# Mutating a minibinder against a ToxN/AbiQ family toxin

The target is a ToxN/AbiQ family toxin from a type III toxin-antitoxin system of Clostridia.

Target sequence: MKFDKVQFVYIDIKYLEYLHEIEPEIYFDKNDPNYKLKPHLGILLNNDGREYVIPLTSGKDKHKDWADVTASWYRIYEVIDITEDPVKSDDVIVEIKNQDILKKIDKDKRKDYRQRVLSVLDLRKMFPVDESVYQKVKFDISSSMSRSDNQRTFLMIKEYNFLTEIADEIEKKATKIYDKQISKNKVLKYHCDYRKLEKAFDEYKGKCLLGTDIT

Starting binder sequence: MSRNDADQDRALLKALMLIANVRGDPDALDEAERIEELDDEDEKLEAILELAEYLEEVLARDDDGDNYDERRFLREWKRRVRERLRRRRRR

Here is the predicted structure of the unmutated complex.
Amino acid sequence: MKFDKVQFVYIDIKYLEYLHEIEPEIYFDKNDPNYKLKPHLGILLNNDGREYVIPLTSGKDKHKDWADVTASWYRIYEVIDITEDPVKSDDVIVEIKNQDILKKIDKDKRKDYRQRVLSVLDLRKMFPVDESVYQKVKFDISSSMSRSDNQRTFLMIKEYNFLTEIADEIEKKATKIYDKQISKNKVLKYHCDYRKLEKAFDEYKGKCLLGTDIT
Amino acid sequence: MSRNDADQDRALLKALMLIANVRGDPDALDEAERIEELDDEDEKLEAILELAEYLEEVLARDDDGDNYDERRFLREWKRRVRERLRRRRRR
Repeated sequence: MKFDKVQFVYIDIKYLEYLHEIEPEIYFDKNDPNYKLKPHLGILLNNDGREYVIPLTSGKDKHKDWADVTASWYRIYEVIDITEDPVKSDDVIVEIKNQDILKKIDKDKRKDYRQRVLSVLDLRKMFPVDESVYQKVKFDISSSMSRSDNQRTFLMIKEYNFLTEIADEIEKKATKIYDKQISKNKVLKYHCDYRKLEKAFDEYKGKCLLGTDIT
Repeated sequence: MSRNDADQDRALLKALMLIANVRGDPDALDEAERIEELDDEDEKLEAILELAEYLEEVLARDDDGDNYDERRFLREWKRRVRERLRRRRRR
């Protein structure tokens, strides 16, 4: 799998609902007021020319026990000084374990530094798309943006810059996950069934082209 | 060196526009729009750095603002931009 261009996209909510009914590992919650605003990282092209996206999930308390990097995910974070940066009660704060990060901090200051987890890129949950089911995130700025819109856009820019630094590694891990599932013909726990989703995508596209609702 | 440096620089410029918009600084917004239209990558990157330095100074003077997130972001990315400019000049 290879990025054509590293970008964030929003996924069509009817498509997400359709996929969720087939594959519960795909997140969809009609009661989430922000579900339209959940970014996905894309677009990755596989060897068959299929397009994939990888969901971002907001950092939560459960992610405190996760490693920063595994074969299956990335914790997206920023390094903060807790004596300068305000820490809110719903922030996900973890110790810095990476020695390459720690060595850039003066030894007498290291006790004051933490990682604030912003989000998690979960490679296991990748799913097929095409341009009919996503919209590119453009980071447009206007004087009419609310404070909440500004904060959300700023957060996405931080996440985008983090993910672009590691884009080559994301490609390698996404490829390994996909190819292993296909070659072993086995769907591991917490993974999407990629072949099942490819068939579901093709069916969704076929019925939409004929004007048939396939929900 | 990231393969996506130009895309990161455009995202940084959008962050500068956000900060200027929140501060109500129309001159900084106009400068960010001028920078966006520059053709030369090195000139654009230098102008981004100058605008980031200005906005960091503005944020540092705002004692009433909860702006630590913006200031940390600017400090970190200014360092990265300076590093890339030094590398390009050594060619």

All structures and binding changes described here are computer predictions, and none has been checked by experiment.

1. Q: What does p.Tyr68Phe, in the binder's fourth helix, do? A: It is predicted to impair binding severely, so the starting design remains the reference, the best design so far. Tyr68 rests against the target's Glu84, Asp85 and Pro86. Its hydroxyl may suit this acidic loop, but the mutant cannot be placed reliably on the target, leaving that explanation uncertain.

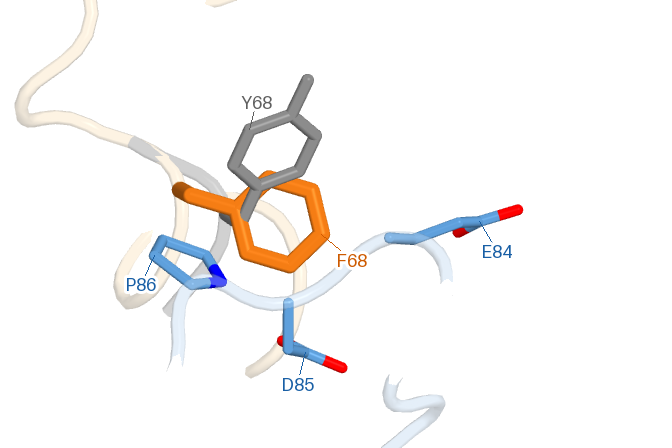
Binder mutation p.Tyr68Phe beside target Glu84, Asp85 and Pro86, with the old side chain gray, the new one orange and target residues blue. Each close-up shows one of several predicted models, with close polar atoms joined by dashes; only those that persist from model to model count as bonds in the text.

2. Q: How does p.Glu70Tyr, in the same helix, fare? A: Predicted binding improves greatly, and this candidate becomes the reference. Both side chains touch the target's Phe154, but an aromatic ring is probably a better partner for it than a charged carboxylate. Elsewhere, binder Asp64 gains a salt bridge to target Arg147, while binder Ala15 and Met17 lose hydrophobic contacts, so the effect may not be purely local.

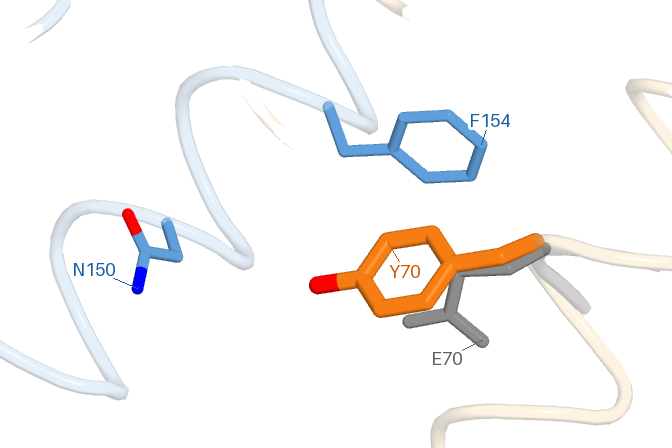
Binder mutation p.Glu70Tyr with target Asn150 and Phe154.

3. Q: What follows from p.Gln8Thr in the binder's first helix? A: Predicted binding is about the same, and the reference stays. Gln8 hydrogen bonds to the target's Thr164, Glu165 and Asn161 backbone, whereas the shorter threonine keeps only the bond to Thr164. The others apparently add little, perhaps because water can replace them.

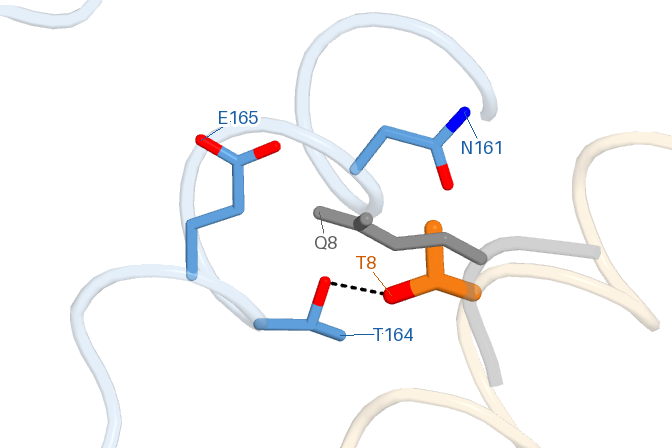
Binder mutation p.Gln8Thr with target Asn161, Thr164 and Glu165.

4. Q: Does p.Val22Ser, farther along the first helix, make a difference? A: No real change in binding is predicted, so valine is kept. It leans on the target's Asn150, which the smaller, polar serine only grazes. That contact seems to contribute little.

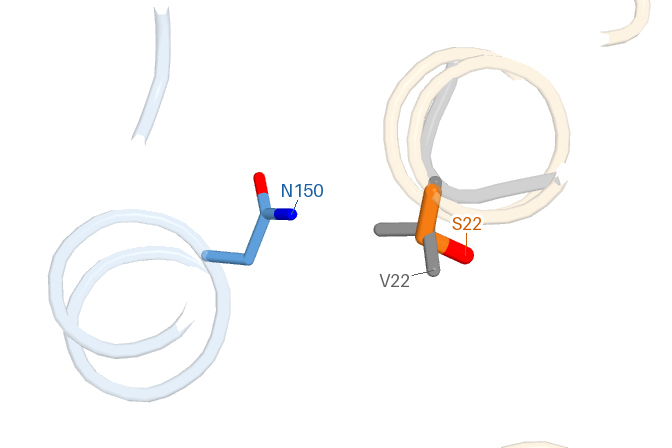
Binder mutation p.Val22Ser with target Asn150.

5. Q: What about p.Arg3Val, at the start of that helix? A: The candidate is expected to bind much like the reference and is set aside. Arginine's salt bridge to target Asp168 disappears, and valine merely brushes target Lys5. A charge pair at the end of a helix may gain little over leaving both charges in water.

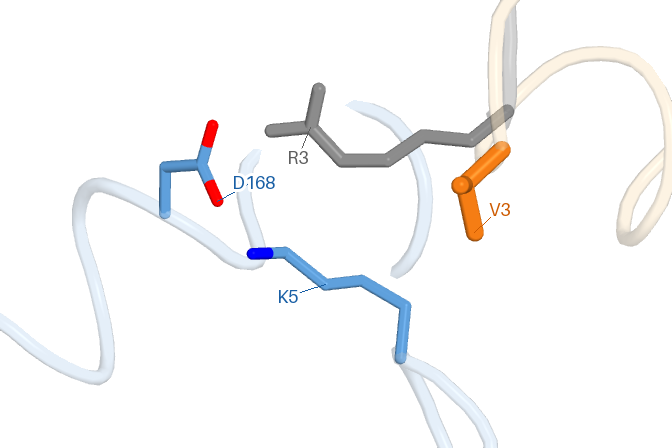
Binder mutation p.Arg3Val with target Lys5 and Asp168.

6. Q: What is the effect of p.Ala15Leu, midway along the first helix? A: Modelled binding holds steady, and alanine stays. Leucine keeps the contact with target Ile157 and also reaches Phe154. However, binder Asp64 loses its salt bridge to target Arg147 and binder Arg72 leaves target Ile80, which may offset the added hydrophobic contact.

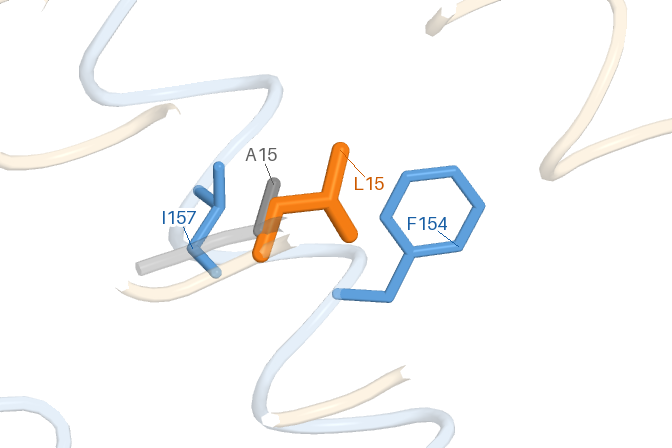
Binder mutation p.Ala15Leu with target Phe154 and Ile157.

7. Q: How does p.Arg10Tyr, also in the first helix, compare? A: It is predicted to improve binding and joins Tyr70 in the reference. Arginine has no consistent partner, while tyrosine lies against target Phe139, and binder Met17 regains its contact with target Ile141. An uncharged side chain with a broad nonpolar surface probably suits this patch better.

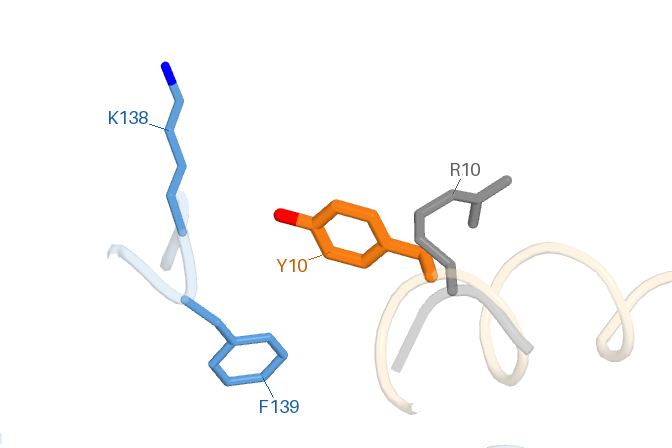
Binder mutation p.Arg10Tyr with target Lys138 and Phe139.

8. Q: What happens with p.Leu18Trp in the first helix? A: Predicted binding is strongly impaired, and the mutation is dropped. Leu18 nestles among the target's Ile141, Thr153 and Phe154. Tryptophan loses Thr153 and extends to the polar Arg147, Asn150 and Gln151, while binder Asn21 loses its hold on target Ile141 and the Ser142 backbone. The large ring seems to disturb a close fit.

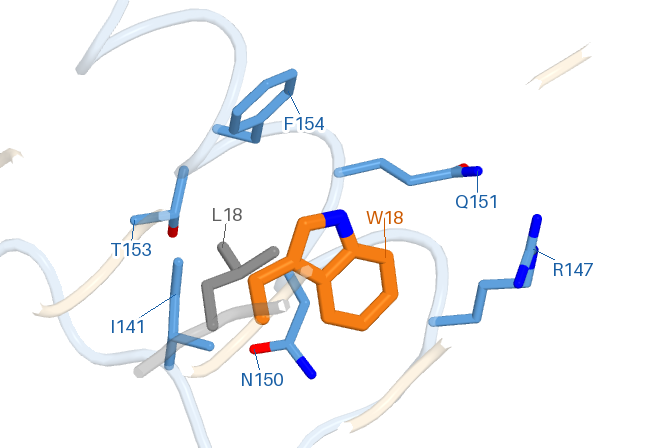
Binder mutation p.Leu18Trp with target Ile141, Arg147, Asn150, Gln151, Thr153 and Phe154.

9. Q: What does p.Phe73Tyr do in the fourth helix? A: The prediction is improved binding, making this the new reference. The ring keeps its contacts with target Phe154, Ile157 and Lys158, and now also touches and hydrogen bonds to Asn161. The hydroxyl probably accounts for the gain by adding a polar partner while preserving the ring's fit, although binder Met17 loses contact with target Ile141.

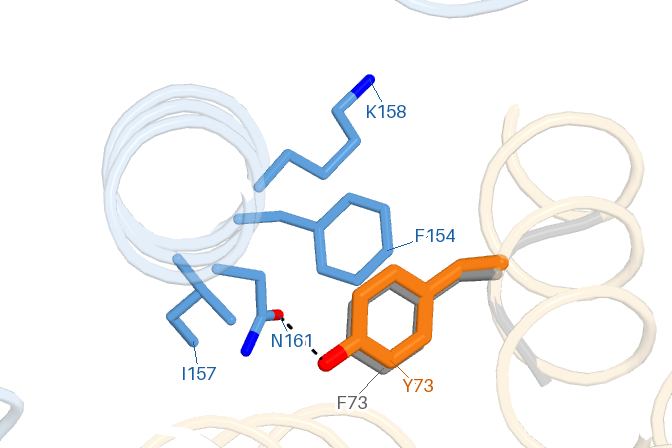
Binder mutation p.Phe73Tyr with target Phe154, Ile157, Lys158 and Asn161.

10. Q: How does p.Ala15Lys fare in the first helix? A: It is predicted to impair binding sharply and is not kept. Ala15 sits against target Ile157, and the lysine candidate yields no trustworthy arrangement of the complex. Since leucine is tolerated here, a charge next to a hydrophobic surface is a likelier cause than size alone.

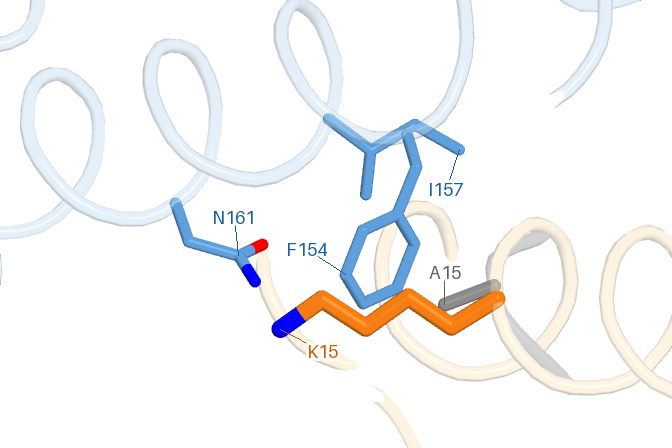
Binder mutation p.Ala15Lys with target Phe154, Ile157 and Asn161.

11. Q: And the neighbouring mutation, p.Lys14Ala? A: Computed binding hardly moves, so the reference stands. Alanine retains lysine's contact with target Phe139 and adds Ile157. Binder Tyr10 gains a hydrogen bond to the Phe139 backbone, while binder Asp64 loses its salt bridge. Neither the length nor the charge of Lys14 appears necessary.

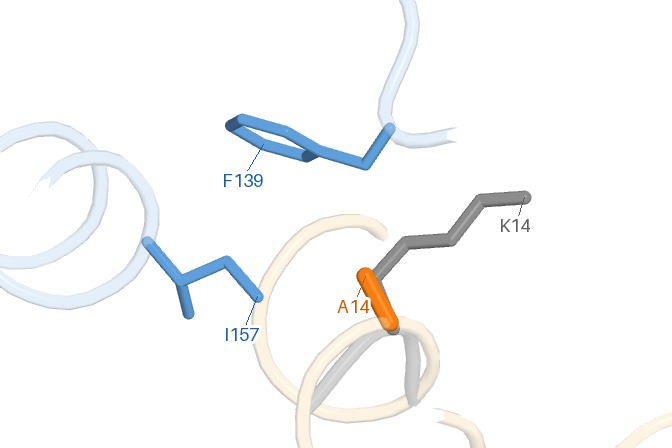
Binder mutation p.Lys14Ala with target Phe139 and Ile157.

12. Q: What comes of p.Asp7Ser, early in the first helix? A: It leaves predicted binding essentially unchanged and is not adopted. Serine still touches target Tyr160 and Thr164, but gives up aspartate's contact with Lys5 and hydrogen bond to the Val6 backbone. A bond gained between binder Gln8 and the target's Asn161 backbone may compensate.

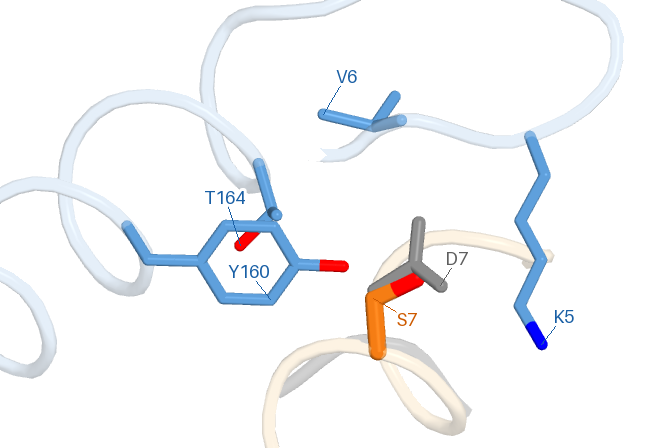
Binder mutation p.Asp7Ser with target Lys5, Val6, Tyr160 and Thr164.

13. Q: How does p.Tyr70Leu, in the fourth helix, compare? A: Leucine is predicted to impair binding, so tyrosine stays. Both touch target Phe154, and that shared contact does not explain the difference. Among shifts elsewhere, binder Arg72 leaves target Ile80. With tyrosine favored over both glutamate and leucine, the site may prefer a flat aromatic ring to mere hydrophobicity.

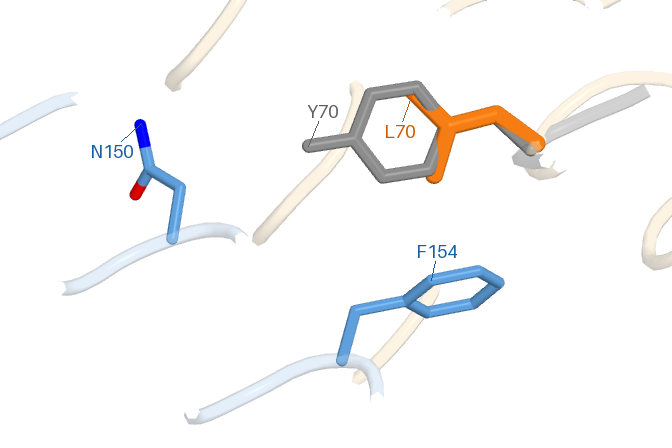
Binder mutation p.Tyr70Leu with target Asn150 and Phe154.

14. Q: What does p.Tyr10Met change in the first helix? A: Expected binding is comparable, and the reference keeps tyrosine. Tyr10 now touches both Phe139 and Tyr160 of the target, whereas methionine touches only Tyr160. This suggests that a sizeable uncharged side chain is enough here, with no need for a ring or for the Phe139 contact.

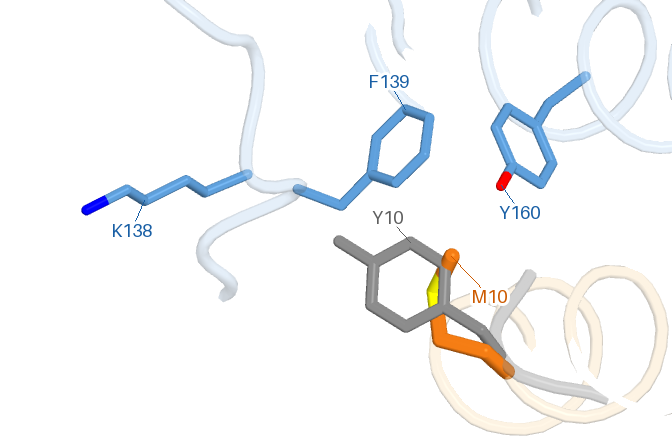
Binder mutation p.Tyr10Met with target Lys138, Phe139 and Tyr160.

15. Q: What is the result of p.Trp77Ala in the fourth helix? A: Binding is predicted to stay about level, and the reference is unchanged. Tryptophan rests on target Asn161, while alanine makes no lasting contact. Despite its size, the ring seems to add little to the interface.

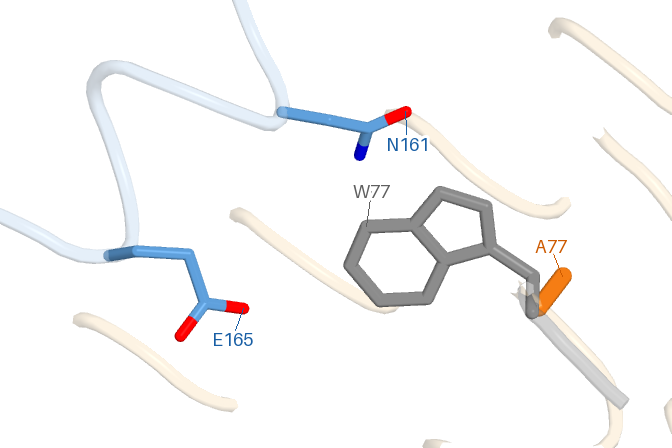
Binder mutation p.Trp77Ala with target Asn161 and Glu165.

16. Q: How does p.Leu18Trp behave with Tyr73 now in the binder? A: Once more it is predicted to impair binding heavily, and leucine stays. This time tryptophan keeps target Ile141 and Thr153, loses Phe154 and reaches Met145 and Asn150. In both candidates binder Asn21 loses its hydrogen bond to the target's Ser142 backbone, supporting the idea that the extra bulk disrupts the fit nearby.

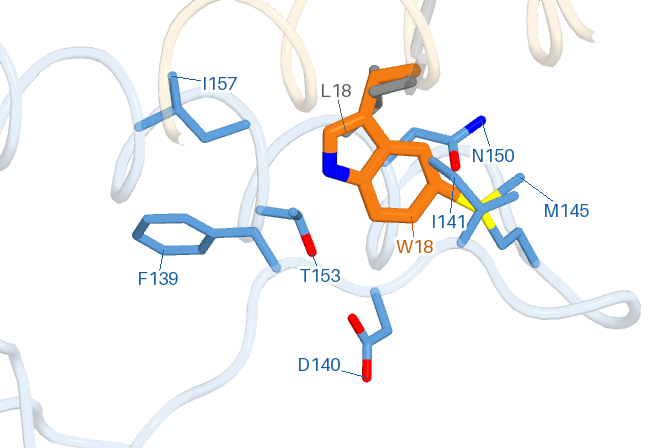
Binder mutation p.Leu18Trp with target residues including Ile141, Met145, Asn150 and Thr153.

The best design overall carries p.Arg10Tyr/p.Glu70Tyr/p.Phe73Tyr, which together are predicted to improve binding greatly over the start.

Final binder sequence: MSRNDADQDYALLKALMLIANVRGDPDALDEAERIEELDDEDEKLEAILELAEYLEEVLARDDDGDNYDYRRYLREWKRRVRERLRRRRRR

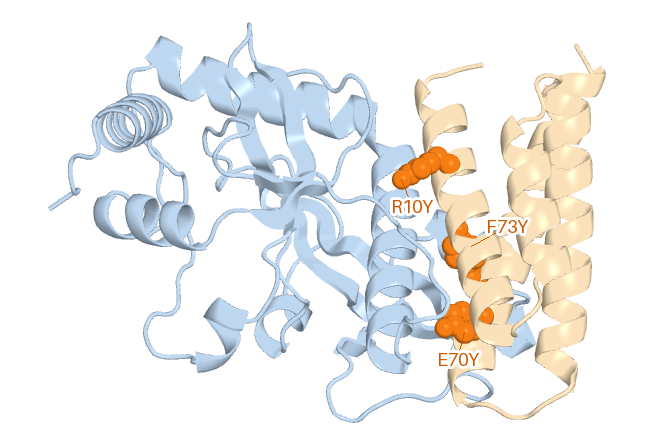
The final complex, with the target pale blue, the binder pale orange and the side chains from p.Arg10Tyr/p.Glu70Tyr/p.Phe73Tyr as orange spheres.

For this target, the predictions favor a binder that covers the nonpolar surface around the target's Phe154, Ile157 and Ile141 with well-fitted side chains. On the binder's fourth helix they favor tyrosine at position 70 against target Phe154, at 73 where it can hydrogen bond to target Asn161, and at 68 beside the acidic loop. On the first helix they favor leucine at 18, a nonpolar residue such as alanine or leucine at 15, and a sizeable uncharged one such as tyrosine or methionine at 10.

They argue against tryptophan at binder position 18, lysine at 15, phenylalanine at 68, and glutamate or leucine at 70. Binder positions 3, 7, 8, 14, 22 and 77 each tolerate the one smaller residue tried there, though only one at a time, so a contact seen in a model is not necessarily one that predicted binding depends on.